# Side-chain changes in a nanobody designed against a lipocalin-like protein

The target was a lipocalin-like domain-containing protein from Gemmatimonadota.

Target sequence: MRRYVAALALSALSALACAKKEQPAADSAAMAPAPAAMTDADFSGTWTGMAKLAGTDSVIAHWTQVCGGGTCLGTSVEAPDTVKSTYAIEADSSHGVTSPYVDKAMGGARVVDHWIARVSGGTVQGHGWFVLADKPDSVVARYTFEGTRK

Starting nanobody, numbered sequentially like the target: QVQLQESGGGLVQAGGSLRLSCAASGRTSGVKITGWFRQAPGKEREFVAAVLLRSGSTYYADSVKGRFTISRDNAKNTVFLQMNSLKPEDTAVYYCAGTKAKFFVISEDLYAYWGKGTQVTVSS

A model of the two together, with the target as the first chain:
């Protein structure tokens, strides 16, 4: 017998107020709907923000992205050429990948940028990584990003 | 046109320390970041640490954080790797490398300039 079942059923009371993770407790599960999936309408639009090298406060890009219908066109102050990415929305996030391009901030390396984004209201945040265009298993750098709808 | 030369490798007991130096010469003005890579026998060369030469900001692989310190002396065109609390798994040839990239990169393919390497052997 799970003695915690009584405590668990009682503790579902306290976890609902503070928890970010979802708990499928039967008696209270009907009161907490599943998080809404992100739609293309949620992600479409013009976003601006910045990226930081992962694990640091070092800003590596001030970016703008115009997204919708599975495509983003992006620029940055640091690498102003327009770069196209394609994305798919899966559950609560957008998963994107660029066409190969030459990145002047990386010494002219030819790279592909992968990113995973989540939106909430007028904000977007996530993380990404660059790989070499001719060595897709070779991660060059990892970053985090945040931004707002323009 | 950039030459990098490592020094300071050798044999050390586990728990010991070594300090590696990387002296740069030639046309160094395009190099923004100097880093260290290492290659253990039978393994791929891996990123260890890097320093932004202008600011002195540093970046470390997780396996060396807290044990290794990278620094630079721009007046001498020299970068240092202080290696403390050495472990047998730190045994490798250590390479100094330079890149024109404007932020830290961990792939060796973005480092255009390389030293010949210096052996570090950590015994039990």
């Amino acid at each position: 017998m799970r003695r915690y079942v009584a405590a668990l059923a009682l503790s579902a009371l306290s976890a609902l107020a503070c928890a970010k993770k979802e708990q499928p407790a039967a008696d209270s599960a009907a009161m907490a709907p599943a998080p809404a999936a992100m739609t293309d309408a949620d992600f479409s639009g013009t976003w601006t923000g910045m990226a930081k090298l992962a694990g640091t406060d070092s800003v590596i890009a001030h970016w703008t992205q115009v997204c919708g219908g599975g495509t983003c066109l992006g620029t940055s102050v640091e690498a102003p050429d327009t770069v196209k990415s394609t994305y798919a929305i899966e559950a609560d996030s957008s998963h994107g990948v660029t066409s190969p391009y030459v990145d002047k901030a990386m010494g002219g390396a030819r790279v592909v940028d992968h990113w995973i984004a989540r939106v909430s209201g007028g904000t977007v945040q996530g993380h990404g990584w660059f790989v070499l265009a001719d060595k897709p298993d070779s991660v060059v750098a990892r970053y985090t990003f945040e931004g707002t709808r323009k | 046109q950039v030459q990098l030369q490592e020094s300071g490798g050798g044999l050390v007991q586990a728990g010991g320390s070594l300090r590696l130096s990387c002296a740069a010469s030639g046309r160094t003005s395009g190099v923004k970041i100097t880093g260290w890579f290492r290659q253990a026998p039978g393994k791929e060369r891996e990123f260890v640490a890097a320093v932004l030469l202008r600011s002195g900001s540093t970046y470390y692989a997780d396996s060396v954080k807290g044990r290794f310190t990278i620094s630079r002396d721009n007046a001498k065109n020299t970068v240092f790797l202080q290696m403390n609390s050495l472990k047998p798994e730190d045994t490798a040839v250590y390479y100094c490398a330079g890149t024109k990239a404007k932020f830290f990169v961990i792939s060796e393919d973005l480092y255009a300039y390389w030293g010949k390497g210096t052996q570090v052997t950590v015994s039990s």

All structures and binding outcomes described here came from calculation, and none was measured.

## 1. Aspartate 109 to asparagine

Changing the nanobody's aspartate 109 to asparagine was predicted to be damaging relative to the starting design. Asp109, in CDR3, had rested against the target's Leu132 and formed a salt bridge with its Lys135. The mutant could not be placed reliably on the target. Asparagine is nearly the same size but neutral, which suggested that the negative charge mattered.

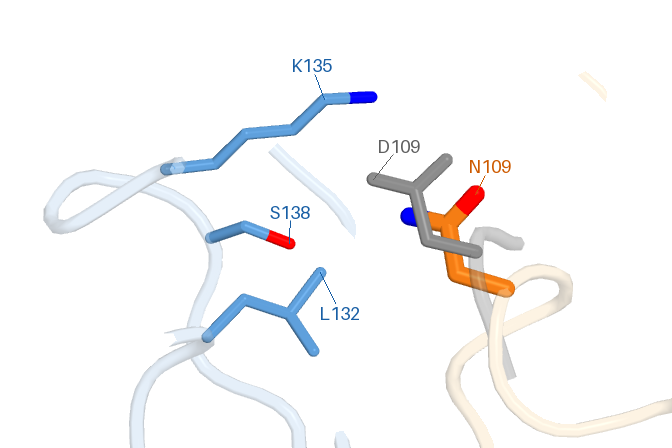
Aspartate 109 (gray, old side chain) to asparagine (orange, new), with target residues Leu132, Lys135 and Ser138 in blue. Each close-up shows one of several predicted models, with close polar atoms joined by dashes; some don't hold up in repeat predictions, and the text doesn't count them.

## 2. Aspartate 109 to serine

The change of aspartate 109 to serine was also disfavored by the calculation, and no dependable complex emerged. Serine is polar, but it is shorter and cannot form a salt bridge with the target's Lys135. Both replacements had removed the charge, the simplest explanation for their shared outcome. The starting sequence remained the best design so far.

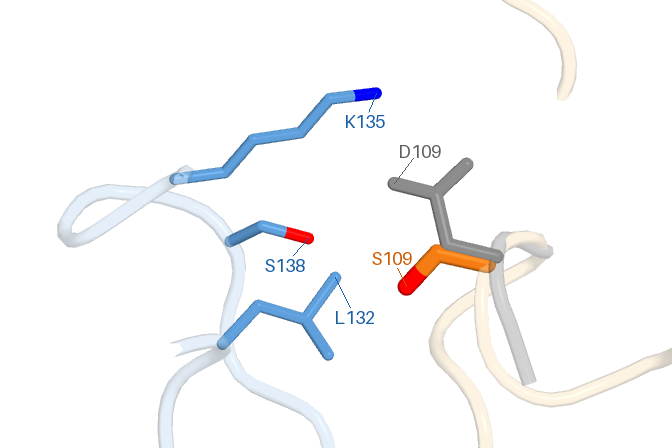
Aspartate 109 to serine, laid onto the earlier pose beside target residues Leu132, Lys135 and Ser138.

## 3. Tyrosine 59 to phenylalanine, lysine 102 to proline and leucine 110 to valine

Together, tyrosine 59 to phenylalanine, lysine 102 to proline and leucine 110 to valine were computed to be unfavorable. Tyr59 in CDR2 had lain against the target's Leu53 and Thr56. In CDR3, Lys102 had made a main-chain hydrogen bond with target Ala105, while Leu110 had contacted target Met106, Ala109, Leu132 and Val140. The mutant's placement was uncertain. Proline restricts the backbone and lacks an amide hydrogen, making it a plausible culprit, but this mutant alone could not separate the changes.

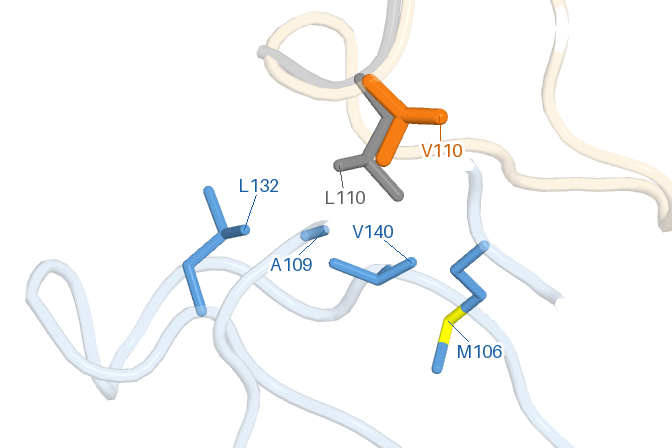
Leucine 110 to valine, laid onto the earlier pose with target residues Met106, Ala109, Leu132 and Val140.

## 4. Leucine 110 to valine

On its own, leucine 110 to valine was predicted to be helpful, and the mutant became the best design so far. Of the hydrophobic target residues that leucine had reached, the shorter valine retained only Val140, so added contact could not explain the gain. A compact side chain may have let CDR3 settle more comfortably. The result also pointed to position 59, position 102 or the combination as the previous mutant's problem.

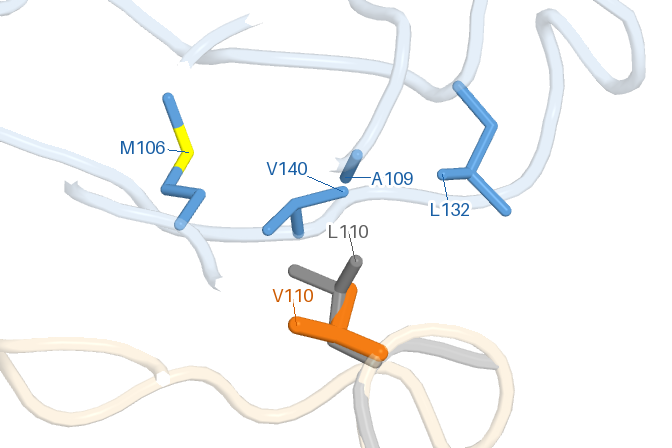
Leucine 110 to valine, near target residues Met106, Ala109, Leu132 and Val140.

## 5. Phenylalanine 104 to isoleucine

Changing phenylalanine 104 to isoleucine was predicted to boost binding greatly, and it was carried forward with Val110. The CDR3 phenylalanine had pressed on Leu53 in a target strand, whereas isoleucine only grazed Leu53 and Ala141. Elsewhere, the nanobody's Lys100 gained contact with target Gly107 and its Ile106 with target Val139, although Val110 lost its steady hold on target Val140. The benefit therefore seemed to come from how the whole loop sat once the ring was gone.

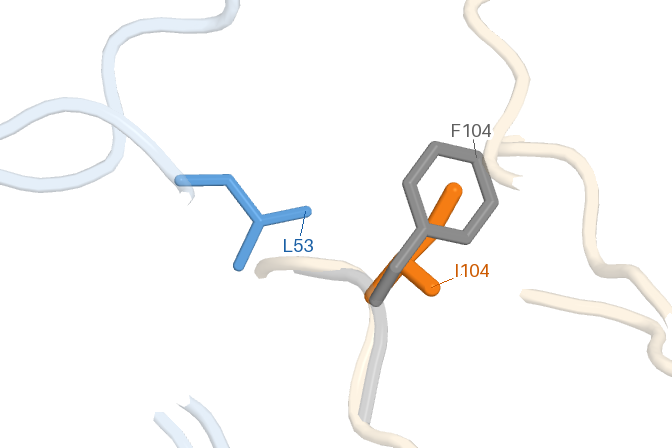
Phenylalanine 104 to isoleucine, beside the target's Leu53.

## 6. Alanine 101 to leucine, phenylalanine 103 to alanine and isoleucine 104 to leucine

A mutant combining alanine 101 to leucine, phenylalanine 103 to alanine and isoleucine 104 to leucine was strongly disfavored by the calculation. It gave no credible binding geometry. Ala101 had sat against the target's Met106, and Phe103 had covered its Ile60, Ala105 and Met106. Removing that ring may have left a hydrophobic patch bare, but added bulk at 101 or altered branching at 104 could also have contributed.

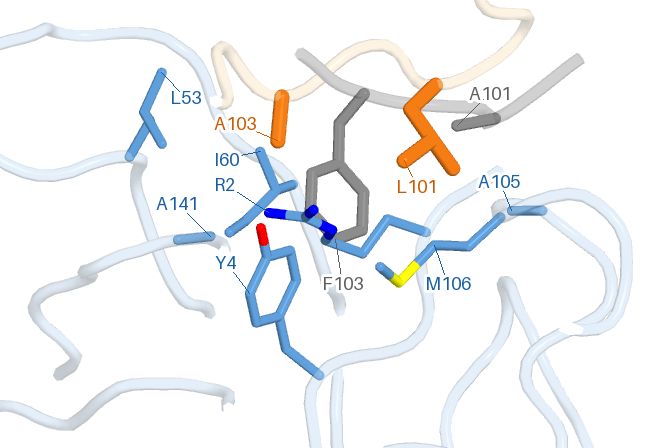
Phenylalanine 103 to alanine and alanine 101 to leucine, with target residues including Ile60, Ala105 and Met106.

## 7. Leucine 52 to glutamate, tyrosine 59 to leucine and lysine 102 to arginine

The combination of leucine 52 to glutamate, tyrosine 59 to leucine and lysine 102 to arginine was predicted to be advantageous. All three were kept in the best design so far.

In CDR2, Leu52 had made no lasting contact, and glutamate only brushed the target's Ser58. Leu59 lightly touched target Leu53, Ala54 and Thr56, giving up tyrosine's firmer packing. In CDR3, Arg102 preserved the positive charge, the packing on target Ala105 and the main-chain hydrogen bond to it. These contacts did not account for the gain, and no single change could be credited.

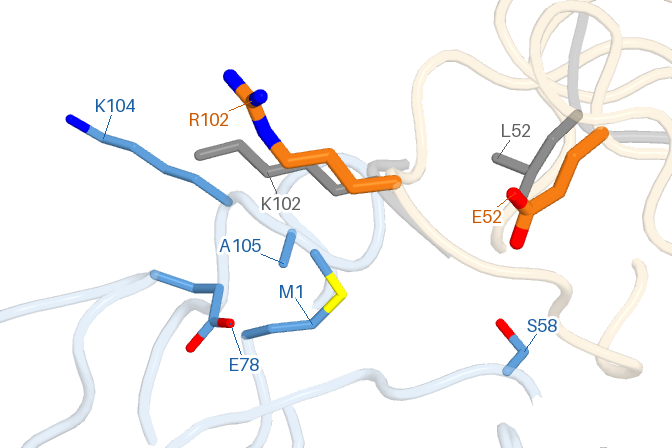
Lysine 102 to arginine and leucine 52 to glutamate, with target residues including Ser58, Glu78, Lys104 and Ala105.

## 8. Phenylalanine 103 to tyrosine

Phenylalanine 103 to tyrosine was predicted to diminish binding and was not retained. The ring still lay on the target's Ile60, Ala105 and Met106, and now reached its Leu53 as well. One possible reason for the decline was that the added hydroxyl entered largely nonpolar surroundings, where shedding water is costly.

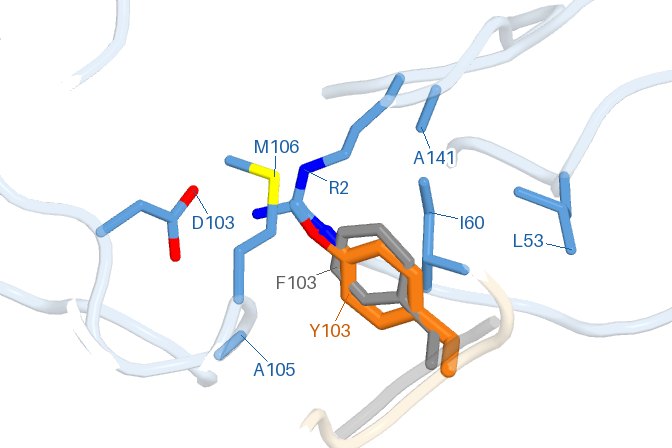
Phenylalanine 103 to tyrosine, among target residues including Leu53, Ile60, Ala105 and Met106.

## 9. Isoleucine 106 to tryptophan

The change of isoleucine 106 to tryptophan was computed to be highly unfavorable. This CDR3 isoleucine had leaned on the target's Val139 while its main chain hydrogen-bonded to that of Val140, a strand residue. With tryptophan, the position of the nanobody was poorly defined. The large indole may have prevented the close approach that backbone pairing requires.

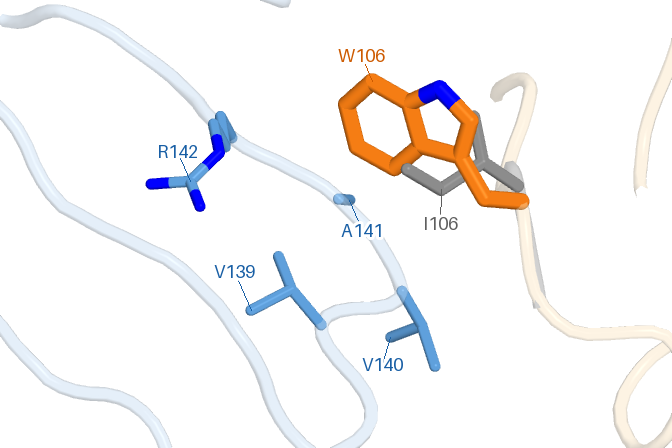
Isoleucine 106 to tryptophan, alongside target residues Val139, Val140, Ala141 and Arg142.

## 10. Leucine 59 to tyrosine, phenylalanine 103 to tryptophan and valine 105 to tyrosine

Made together, leucine 59 to tyrosine, phenylalanine 103 to tryptophan and valine 105 to tyrosine were predicted to be very harmful. No trustworthy complex was obtained. Tyr59 had been accommodated in earlier designs, so suspicion fell mainly on CDR3. There, Phe103 had occupied the patch between the target's Ile60 and Met106, and Val105 had rested on its Val140. Enlarging both may have overcrowded the interface, although neither change was tested alone.

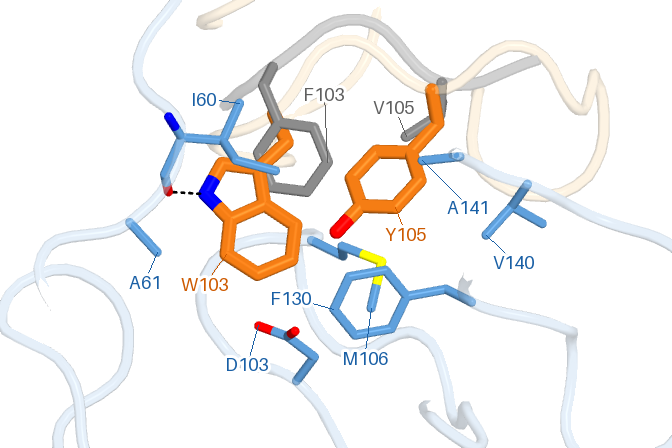
Phenylalanine 103 to tryptophan and valine 105 to tyrosine, with target residues including Ile60, Met106, Phe130 and Val140.

## 11. Glutamate 52 to isoleucine, leucine 59 to proline and isoleucine 106 to serine

Glutamate 52 to isoleucine, leucine 59 to proline and isoleucine 106 to serine were jointly predicted to diminish binding sharply. The calculation settled on no convincing arrangement. The two CDR2 residues had made only glancing contacts, but proline could have distorted the nanobody's own backbone. Serine at 106 also removed the hydrophobic group that had met the target's Val139. The contribution of each change remained unresolved.

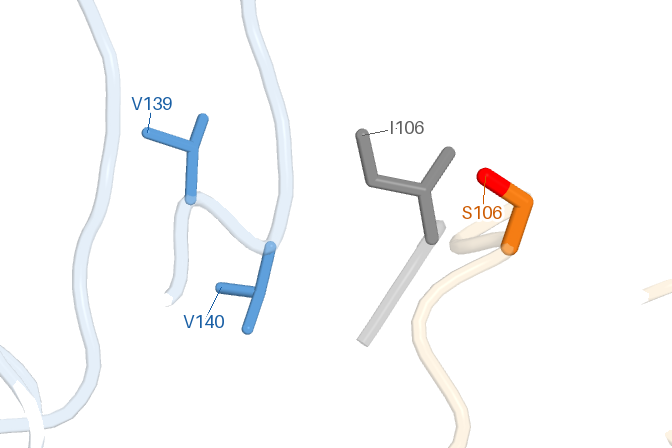
Isoleucine 106 to serine, next to target residues Val139 and Val140.

## 12. Valine 110 to alanine

Shortening valine 110 to alanine was predicted to be harmful. Valine had skimmed the target's Met106, Gly107, Ala109 and Val140, while alanine kept only faint contact with Met106 and Val140. The nanobody's Lys100 also lost its contact with target Gly107. Since valine had outperformed leucine too, the position appeared to suit an intermediate size, perhaps as a support for the loop.

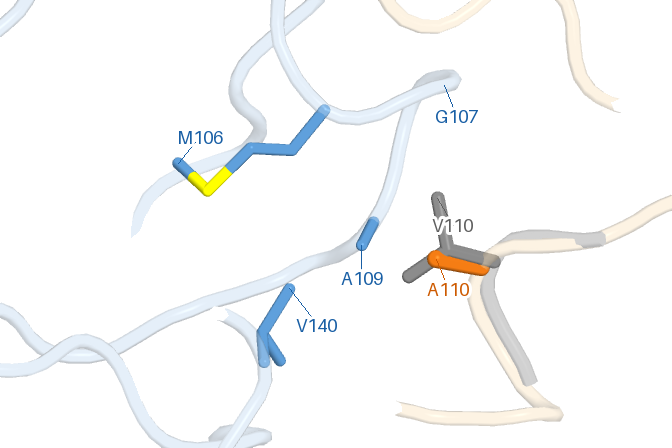
Valine 110 to alanine, facing target residues Met106, Gly107, Ala109 and Val140.

## 13. Isoleucine 104 to phenylalanine

Returning isoleucine 104 to phenylalanine was predicted to be severely damaging. The ring again packed on the target's Leu53, and the nanobody's Asp109 and Val110 gained packing on target Lys135 and Val140, respectively. However, Lys100 lost target Gly107 and Ile106 lost target Val139, the very contacts that had arrived with isoleucine. This reversal supported the idea that residue 104 influenced the seating of the whole loop.

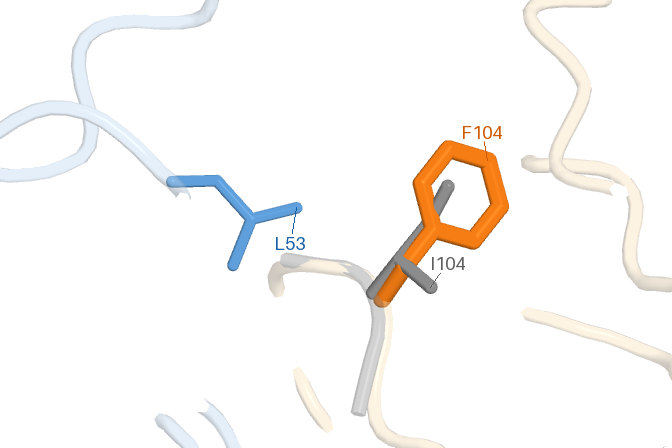
Isoleucine 104 to phenylalanine, beside the target's Leu53.

## 14. Isoleucine 104 to histidine

The calculation also strongly disfavored changing isoleucine 104 to histidine. Like phenylalanine, histidine lay against the target's Leu53 and restored the contact of Val110 with target Val140, while Lys100 lost target Gly107. Two rings of different polarity had thus behaved similarly, suggesting that their flat shape, or the absence of isoleucine's branching near the backbone, was responsible.

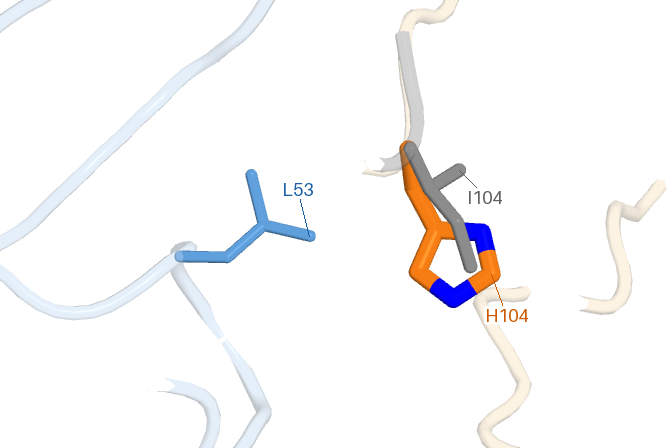
Isoleucine 104 to histidine, beside the target's Leu53.

## 15. Alanine 101 to isoleucine

Alanine 101 to isoleucine was computed to be very unfavorable. The larger side chain kept alanine's contact with the target's Met106 and added Gly107, but its neighbors in CDR3 paid a price. Lys100 lost target Gly107, and Arg102 lost both its packing and its main-chain hydrogen bond with target Ala105, bonding instead to the backbone of target Ile60. The extra bulk probably pushed this stretch out of register with the target loop.

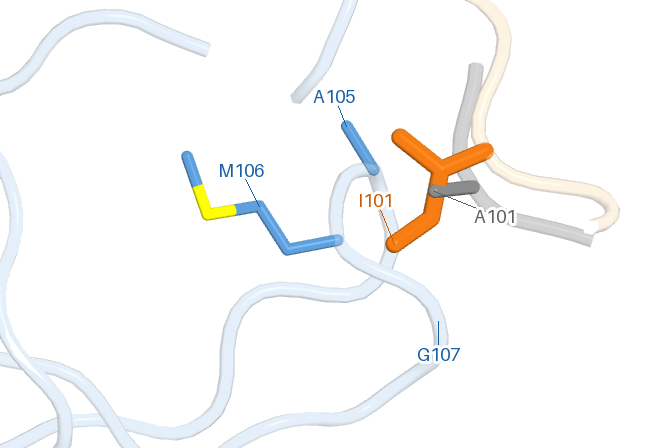
Alanine 101 to isoleucine, against target residues Ala105, Met106 and Gly107.

## 16. Serine 107 to phenylalanine

Replacing serine 107 with phenylalanine was predicted to be highly damaging. The CDR3 serine had hydrogen-bonded to the target's Ser138 and nestled against its Val140. The mutant could not be positioned with any certainty. Phenylalanine has no hydroxyl and needs far more room, so lost hydrogen bonding, crowding or both may have been at work.

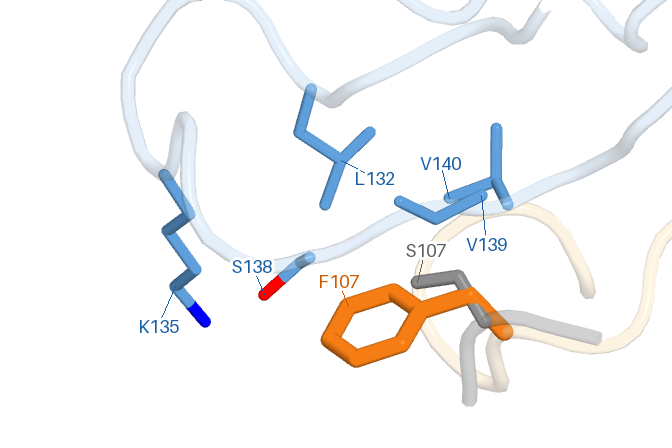
Serine 107 to phenylalanine, with target residues including Lys135, Ser138 and Val140.

## 17. Valine 110 to tyrosine

Changing valine 110 to tyrosine was disfavored by the calculation. Tyrosine packed more firmly on the target's Met106 and Val140, yet Lys100 lost target Gly107. Arg102 again traded its contacts with target Ala105 for a hydrogen bond to the backbone of target Ile60. As with isoleucine at 101, added bulk near the target's Met106 appeared to displace the beginning of CDR3.

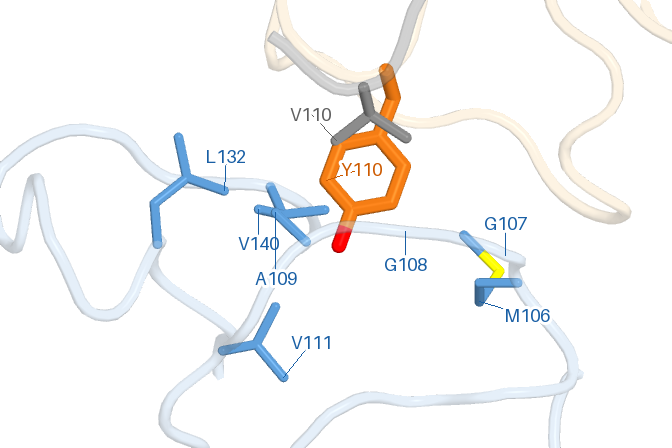
Valine 110 to tyrosine, with target residues including Met106, Ala109, Leu132 and Val140.

## The resulting design

The best design overall was mutant 7, which carried Glu52, Leu59, Arg102, Ile104 and Val110. It was predicted to bind far better than the starting nanobody, and its interface was modelled with confidence.

Final sequence: QVQLQESGGGLVQAGGSLRLSCAASGRTSGVKITGWFRQAPGKEREFVAAVELRSGSTLYADSVKGRFTISRDNAKNTVFLQMNSLKPEDTAVYYCAGTKARFIVISEDVYAYWGKGTQVTVSS

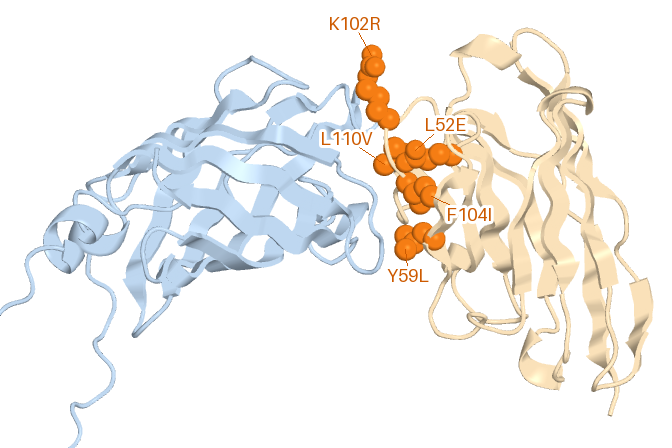
The final complex, with the target pale blue, the nanobody pale orange and the side chains that differ from the start as orange spheres.

## What the predictions favored

CDR3 carried the interface, meeting two stretches of the target. Along target residues 105 to 107, the predictions favored a small alanine at nanobody position 101, a main-chain hydrogen bond from residue 102 to target Ala105, and Lys100 resting on target Gly107. Both lysine and arginine at 102 supported that bond. At 103, an unsubstituted phenylalanine ring suited the patch formed by target Ile60, Ala105 and Met106.

Along target residues 138 to 140, the favored design used the compact hydrophobic Val105 and Ile106, with the latter's backbone paired to target Val140. It also placed a small hydrogen-bonding serine at 107, facing target Ser138, and a negatively charged aspartate at 109, opposite target Lys135. Isoleucine at 104 and valine at 110 were preferred despite touching the target only lightly, probably because they let their neighbors sit well.

The predictions argued against rings at 104, bulk at 101, 106 and 107, a hydroxyl on the ring at 103, and neutral residues at 109. At 110, both larger and smaller side chains fared worse than valine. Extra packing by one residue was repeatedly a poor trade when it cost the rest of CDR3 its contacts.